Engineer: What is the target, and where does the binder sit?

Analyst: It is an MpsC domain-containing protein from the Terrabacteria group. The site is mainly a beta-sheet face, which the 73-residue minibinder covers with its second and third helices. The structures and binding effects, however plausible, are computed and not measured.

Engineer: The target sequence is MKISIPTRGQRERELSQRIQGLYSNQLGHRPAKVICQLFDDSLAIVMEDSITPAEQLLVEQGQEDLAEQVRSGLDDAIEPNLKKLIEEVLEVKVLDLMGDATLKTGRSGIVVVLSQTPEVRNPDAIPKAKPKPSNGKNGNHSSSD

The starting binder is MSELEKIYEEYVDKIPEAKSLKELNRNYVEMYRALRKVAGDDPEKIAEARRLLKKMLRKMLDKAAEFMEEEEQ

In silico complex, binder last:
Amino acid sequence: MKISIPTRGQRERELSQRIQGLYSNQLGHRPAKVICQLFDDSLAIVMEDSITPAEQLLVEQGQEDLAEQVRSGLDDAIEPNLKKLIEEVLEVKVLDLMGDATLKTGRSGIVVVLSQTPEVRNPDAIPKAKPKPSNGKNGNHSSSD
Amino acid sequence: MSELEKIYEEYVDKIPEAKSLKELNRNYVEMYRALRKVAGDDPEKIAEARRLLKKMLRKMLDKAAEFMEEEEQ
């Protein structure tokens, strides 16, 4: 059995599942929904119901500024593991990561800038019969090492 | 108005006007790259660019909700 390169959708679903688990494990609160969208060398992550009960209690008590500080600290604390997870799944480096949350809605979002476009299988480019599998230029390019 | 703020203002409507998560992501990353190009290695400009990027991310989240509720119904 040959293991093929995942499609974009397969990588996005694996990310969503693994990110949901990461937040559950580290913050003790599982987001209700995680959507990941890959585009070129970037990744967008949107999560619903991602705010912890403690943060939600602070908001309900009128302490939005403190809740924002807690969210910022939690985001900073989880960021190294999130970066590592993304790099493991996508097999590229994370160059930058921008995250924030809207406490009133419980929605959070993260945009990730990647070192290069992750390798994905393109189902639209899967040929039924292709006589030329490679470009001669790439196949004959010589490098100093 | 600083050069960074001019770039932010160019994108202030593009991100909320996107019609998909893909367009939101694309427009946000375009703004990111434009801001980074202007900021270069200047720590004060880098900090301002990050502030503008987080500000715009809140707008992206508001718009993204419309696409998270999209179904085939």

Each round is compared with the reference, the best design so far. Would changing binder arginine 50 to lysine be expected to raise or lower binding?

Analyst: Lower it, most likely. From helix 3, Arg50 forms a salt bridge with target Asp96 and lies against Met98. Lysine keeps the charge but holds neither contact, probably because it lacks arginine's reach and broad, flat tip.

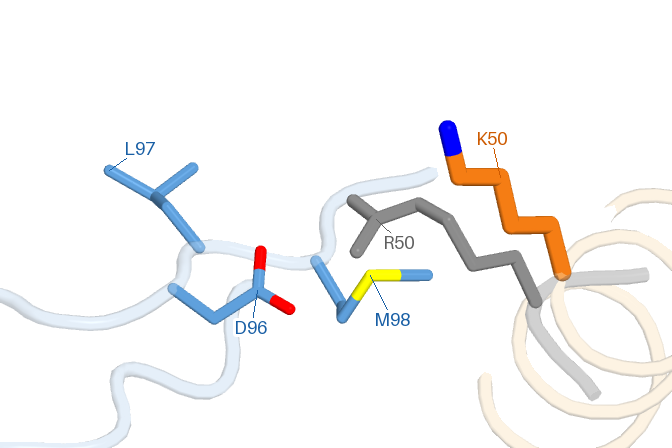
Arginine 50 to lysine near Asp96 and Met98, with the old side chain gray, the new one orange and target residues blue. Dashes in these pictures mark polar contacts in a single prediction; the text goes by what most predictions agree on, which may be fewer bonds.

Engineer: Is arginine 33 to phenylalanine, in helix 2, likely to make the binder stickier?

Analyst: No, likely less sticky. It trades a salt bridge with target Asp41 for contact with Val113, and binder Asn25 loses its hydrogen bond to target Gln37. The bulky ring may disturb how the helix sits.

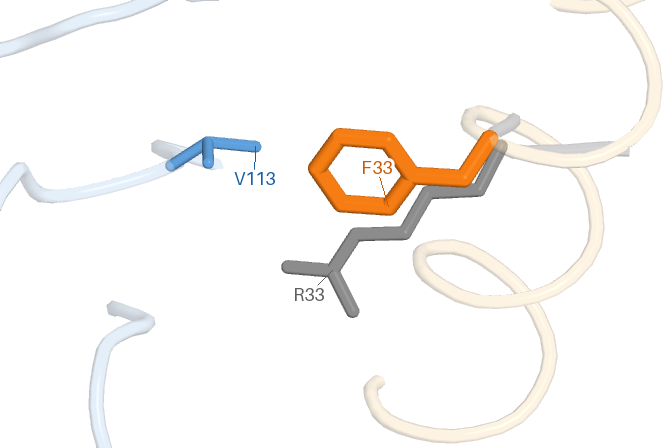
Arginine 33 to phenylalanine near target Val113, with the old binder overlaid on the new pose.

Engineer: What's leucine 21 to phenylalanine likely to do to binding?

Analyst: Likely diminish it. Leu21, in helix 2, touches target Ile35, and the ring reaches Val46 as well. But binder Asn25 and Tyr28 let go of target Gln37 and Met98, respectively, suggesting that the extra bulk displaces its neighbours.

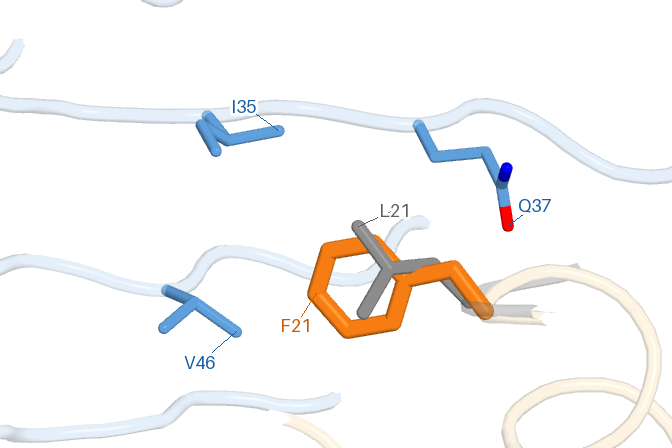
Leucine 21 to phenylalanine beside target Ile35, Gln37 and Val46.

Engineer: Is the leucine 57 to isoleucine variant a weaker or stronger partner?

Analyst: Stronger, it appears, and it becomes the reference. This helix 3 position keeps target Asp100 and Gly109 while exchanging Gly99 for Val111. Branching nearer the backbone may suit this flat patch. Binder Asp62 also gains a salt bridge with target Arg107.

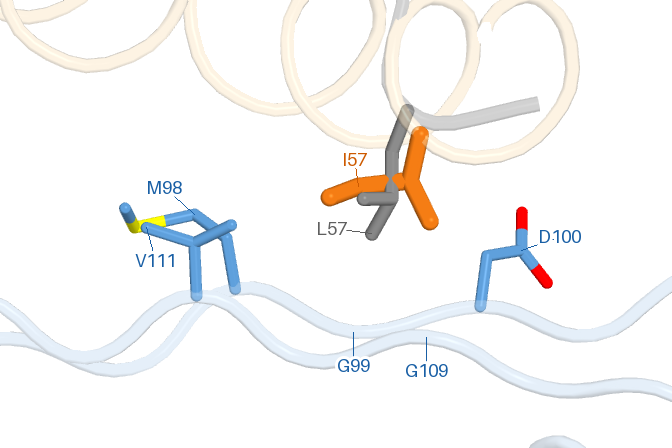
Leucine 57 to isoleucine among target Gly99, Asp100, Gly109 and Val111.

Engineer: Do lysine 22 to asparagine and tyrosine 28 to phenylalanine together give a gain of affinity?

Analyst: No, predicted affinity is about unchanged, so the reference stays. In helix 2, position 22 keeps target Phe39 but loses a backbone hydrogen bond to Gln37, while position 28 keeps Val111 but loses Met98. New contacts from binder Asn25 and Val29 to target Phe39 may compensate.

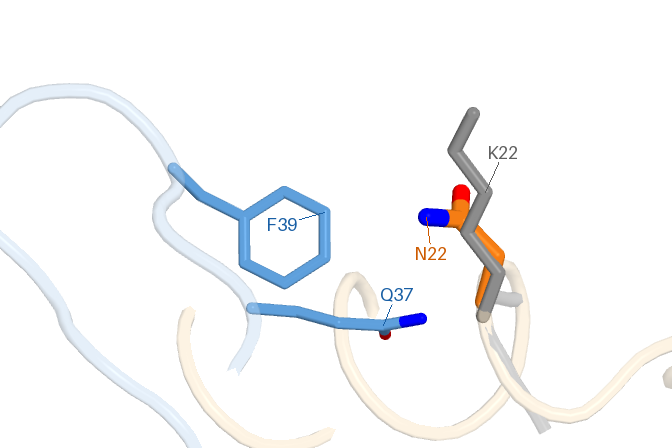
Lysine 22 to asparagine near target Gln37 and Phe39, with the old binder overlaid on the new pose.

Engineer: Would arginine 58 to glutamate be expected to raise or lower binding?

Analyst: Lower it, most likely. From helix 3, Arg58 forms salt bridges with target Glu68 and Asp100 and a hydrogen bond to the Ala101 backbone. Glutamate forfeits these and brings negative charge near Asp100, where repulsion probably adds to the cost.

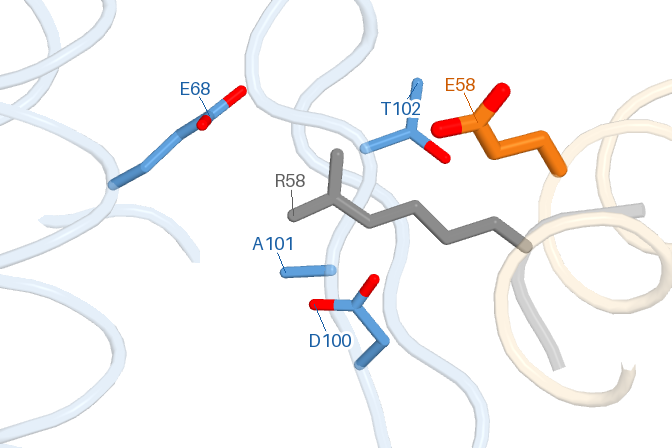
Arginine 58 to glutamate near target Glu68, Asp100 and Ala101.

Engineer: Is leucine 61 to aspartate likely to make the binder stickier?

Analyst: No, likely less sticky. Leu61, in helix 3, rests against target Arg107 and Ser108. Aspartate pairs with Arg107, hydrogen-bonds to Thr105 and touches Thr102, but the binder shifts position. These polar links apparently cannot replace leucine's hydrophobic fit.

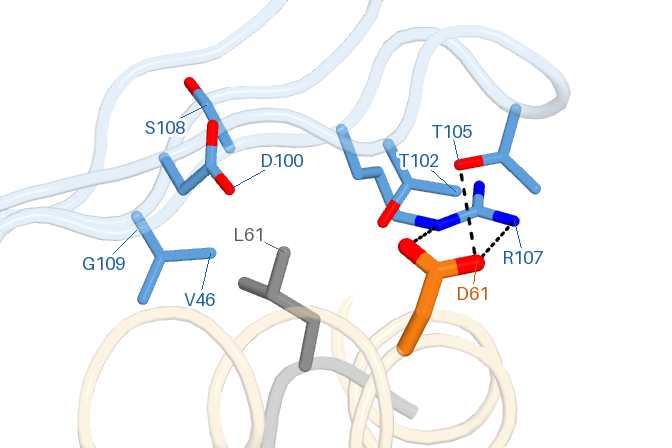
Leucine 61 to aspartate among target Thr102, Thr105, Arg107 and Ser108.

Engineer: What are lysine 54 to tryptophan and aspartate 62 to glutamate, both in helix 3, likely to do?

Analyst: Likely diminish binding sharply. Lys54 hydrogen-bonds to the target's Gly99 backbone and touches Asp100, while binder Asp62 pairs with target Arg107. The variant has no reliable placement, so its contacts are unknown. Tryptophan may crowd the sheet, but neither substitution can be singled out.

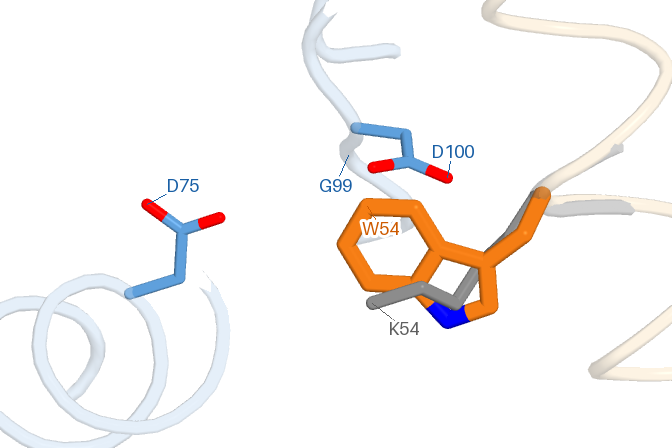
Lysine 54 to tryptophan near target Gly99 and Asp100, with the variant overlaid on the earlier pose.

Engineer: Is the leucine 61 to alanine variant a weaker or stronger partner?

Analyst: Much weaker, it appears, though its position on the target is too uncertain to assign contacts. Alanine probably cannot fill the space leucine occupies against target Arg107 and Ser108, and it offers none of aspartate's polar compensation.

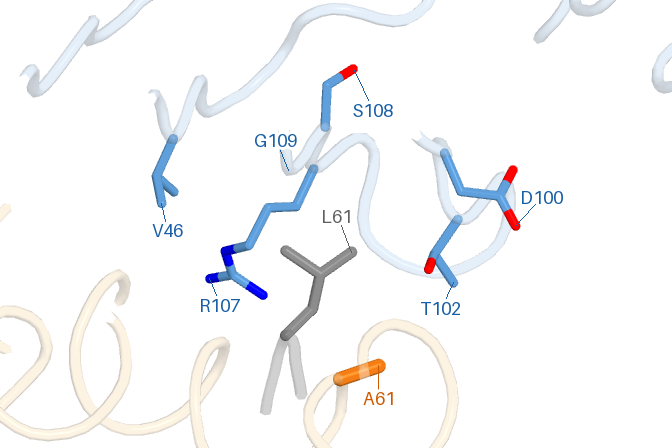
Leucine 61 to alanine near target Arg107, Ser108 and Gly109.

Engineer: Do leucine 53 to methionine and alanine 65 to glycine together give a gain of affinity?

Analyst: Yes, predicted affinity improves, and both helix 3 substitutions enter the reference. Met53 keeps leucine's contact with target Met98 and adds Val111, while position 65 goes from resting on target Arg107 to grazing it. Flexible methionine may fill the hydrophobic patch better, but the credit belongs to the pair.

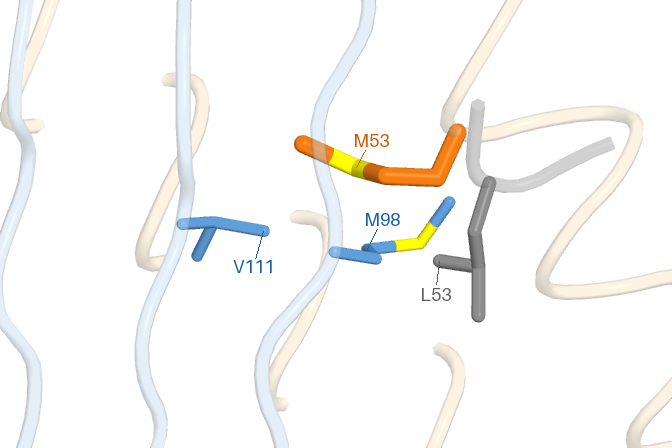
Leucine 53 to methionine beside target Met98 and Val111.

Engineer: Would lysine 22 to arginine be expected to raise or lower binding?

Analyst: Neither; it would likely change little, and the reference stays. Both residues lie against target Gln37 and Phe39. Lysine sits near the positive Arg8, whereas arginine pairs with Glu12. That bridge may be too exposed to water to add much.

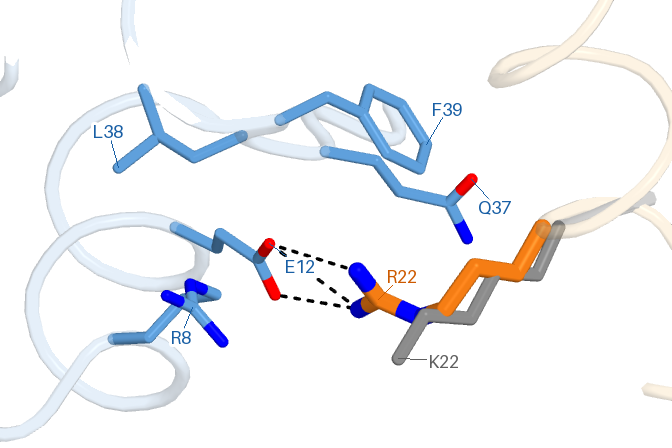
Lysine 22 to arginine near target Arg8, Glu12, Gln37 and Phe39.

Engineer: Is phenylalanine 67 to leucine likely to make the binder stickier?

Analyst: Yes, likely stickier, and it is carried forward. Neither residue at this helix 3 position keeps contact with the target, so the effect seems indirect. Binder Asp62 and Glu72 gain salt bridges with target Arg107 and Lys33, respectively, perhaps because the end of the helix settles differently.

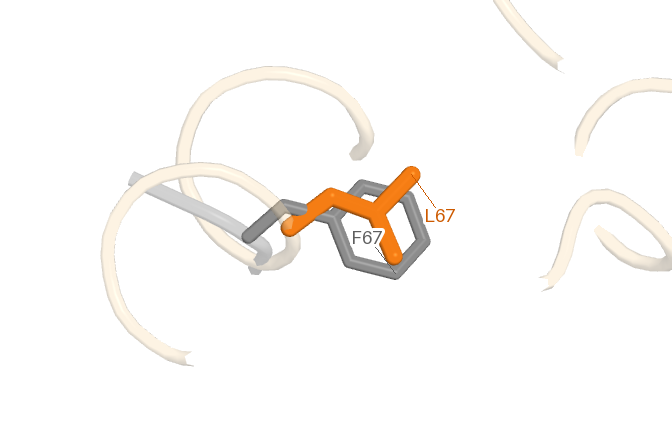
Phenylalanine 67 to leucine, with no target residue close enough to draw.

Engineer: With Leu67 in place, what's lysine 22 to arginine likely to do?

Analyst: Likely next to nothing, so lysine stays. Arginine again pairs with target Glu12 and keeps Gln37 and Phe39. Binder Met68 also picks up target Ile35, without evident benefit.

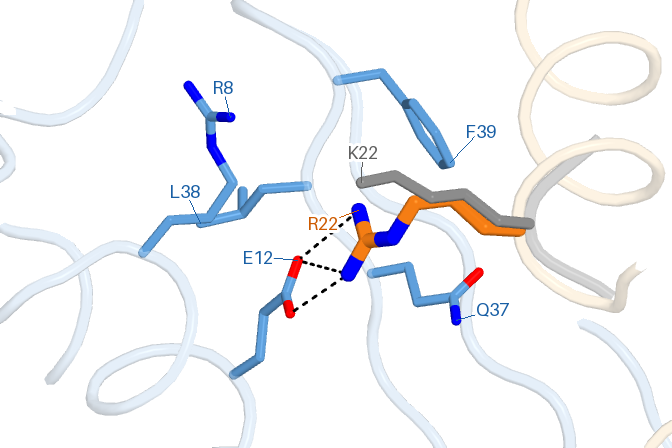
Lysine 22 to arginine near target Arg8, Glu12, Gln37 and Phe39.

Engineer: Is the variant with arginine 26 to valine and alanine 64 to leucine a weaker or stronger partner?

Analyst: Much weaker, it appears. Position 26, in helix 2, still touches target Phe39, and position 64, in helix 3, still only brushes Val46. Binder Lys22 loses target Gln37, and binder Val29 loses Ala44 and Val111. Helix 2 may be loosened, but the contacts don't fully explain the drop or identify its source.

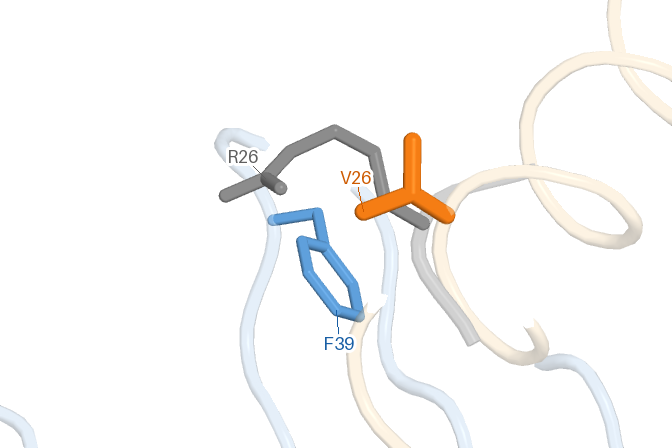
Arginine 26 to valine beside target Phe39.

Engineer: Is arginine 33 to serine a gain-of-affinity substitution?

Analyst: No, predicted affinity is about the same, and arginine stays. Serine gives up the salt bridge to target Asp41 and hydrogen bonds to Ser42 and the Phe39 backbone. These seem dispensable, which points to the ring itself as phenylalanine's problem here.

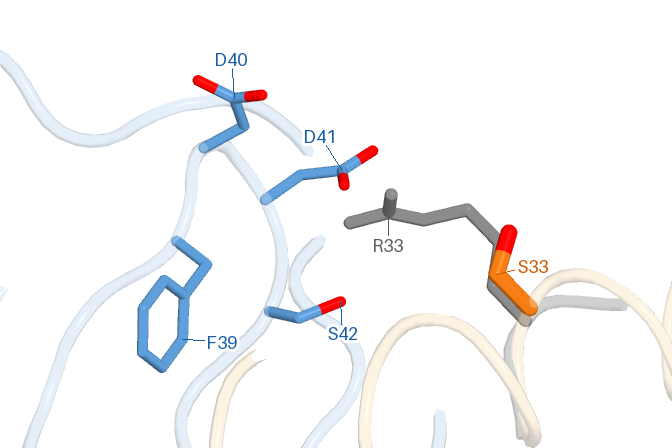
Arginine 33 to serine near target Phe39, Asp41 and Ser42.

Engineer: Would lysine 37 to aspartate be expected to raise or lower binding?

Analyst: Neither, most likely, so the reference stands. This helix 2 position makes no lasting target contact with either residue, which probably explains why reversing its charge is tolerated.

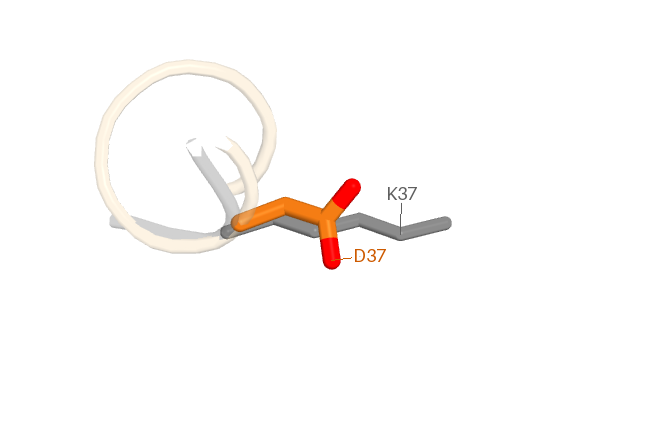
Lysine 37 to aspartate, with no target residue close enough to draw.

Engineer: Is alanine 64 to proline likely to make the binder stickier?

Analyst: No, likely less sticky. Alanine's faint contact with target Val46 disappears, and binder Asp62 loses its bridge to target Arg107. Proline cannot donate a backbone hydrogen bond and may distort helix 3.

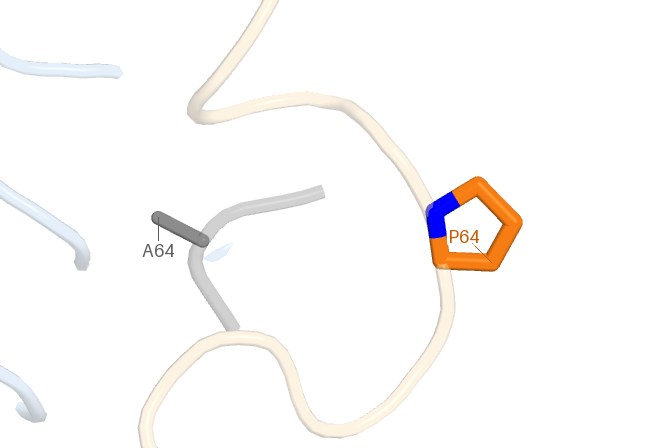
Alanine 64 to proline, with the old binder overlaid on the new pose and no target residue close enough to draw.

Engineer: What are lysine 22 to arginine and valine 29 to isoleucine likely to do together?

Analyst: Likely very little, so neither is kept. Arg22 pairs with target Glu12 but remains near Arg8. Ile29, in helix 2, keeps target Phe39, Ser42 and Val111 but loses Ala44. Binder Tyr28 and Tyr32 lose hydrogen bonds to the target's Ile110 backbone and Asp96, respectively, perhaps offset by new contacts with target Gln37 and Ile35.

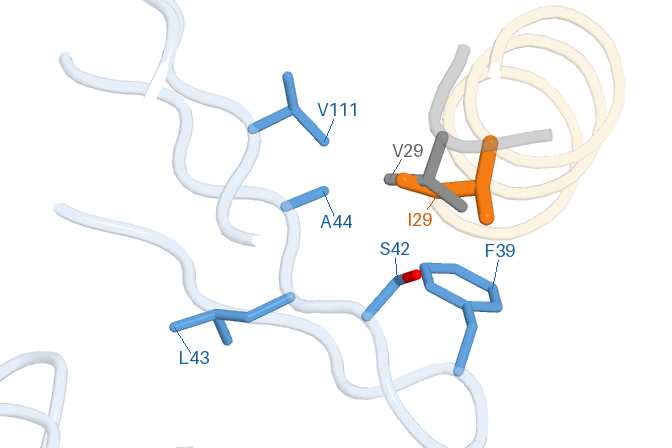
Valine 29 to isoleucine among target Phe39, Ser42, Ala44 and Val111.

Engineer: Which design comes out best?

Analyst: The one combining leucine 53 to methionine, leucine 57 to isoleucine, alanine 65 to glycine and phenylalanine 67 to leucine. It is predicted to bind far better than the start, with a confidently modelled interface.

Its sequence is MSELEKIYEEYVDKIPEAKSLKELNRNYVEMYRALRKVAGDDPEKIAEARRLMKKMIRKMLDKAGELMEEEEQ

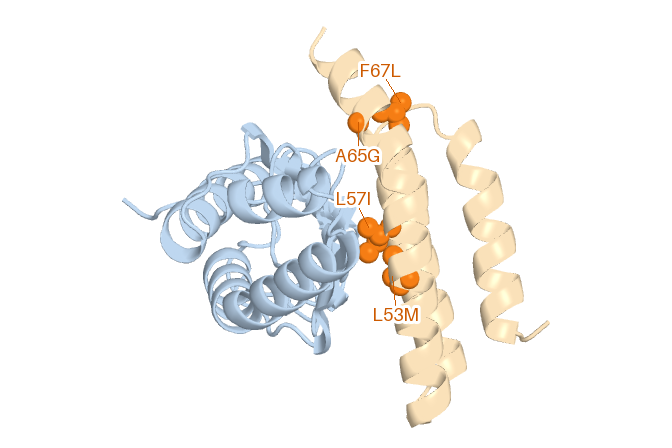
The whole final complex, with the target pale blue, the binder pale orange and side chains that differ from the start as orange spheres.

Engineer: What does this target want from a binder?

Analyst: The predictions favor well-fitted hydrophobic side chains across the sheet. On helix 3, that means Met53 over target Met98 and Val111, Ile57 over Gly99 and Gly109, and Leu61 against Arg107 and Ser108. On helix 2, binder Leu21 covers target Ile35, while binder Tyr28, Val29 and Tyr32 spread across target Phe39, Ala44, Met98 and Val111.

Around that centre, they favor arginine at binder 50 for target Asp96 and at 58 for Glu68 and Asp100, with binder Asp62 and Glu72 facing target Arg107 and Lys33. Leucine is preferred to phenylalanine at binder 67, away from the contact surface, and binder positions 22 and 37 tolerate the changes tried.

They disfavor phenylalanine at binder 21 or 33, lysine at 50, negative charge at 58, a small or acidic residue at 61 and proline at 64. Tryptophan 54 with glutamate 62, and valine 26 with leucine 64, are best avoided as pairs.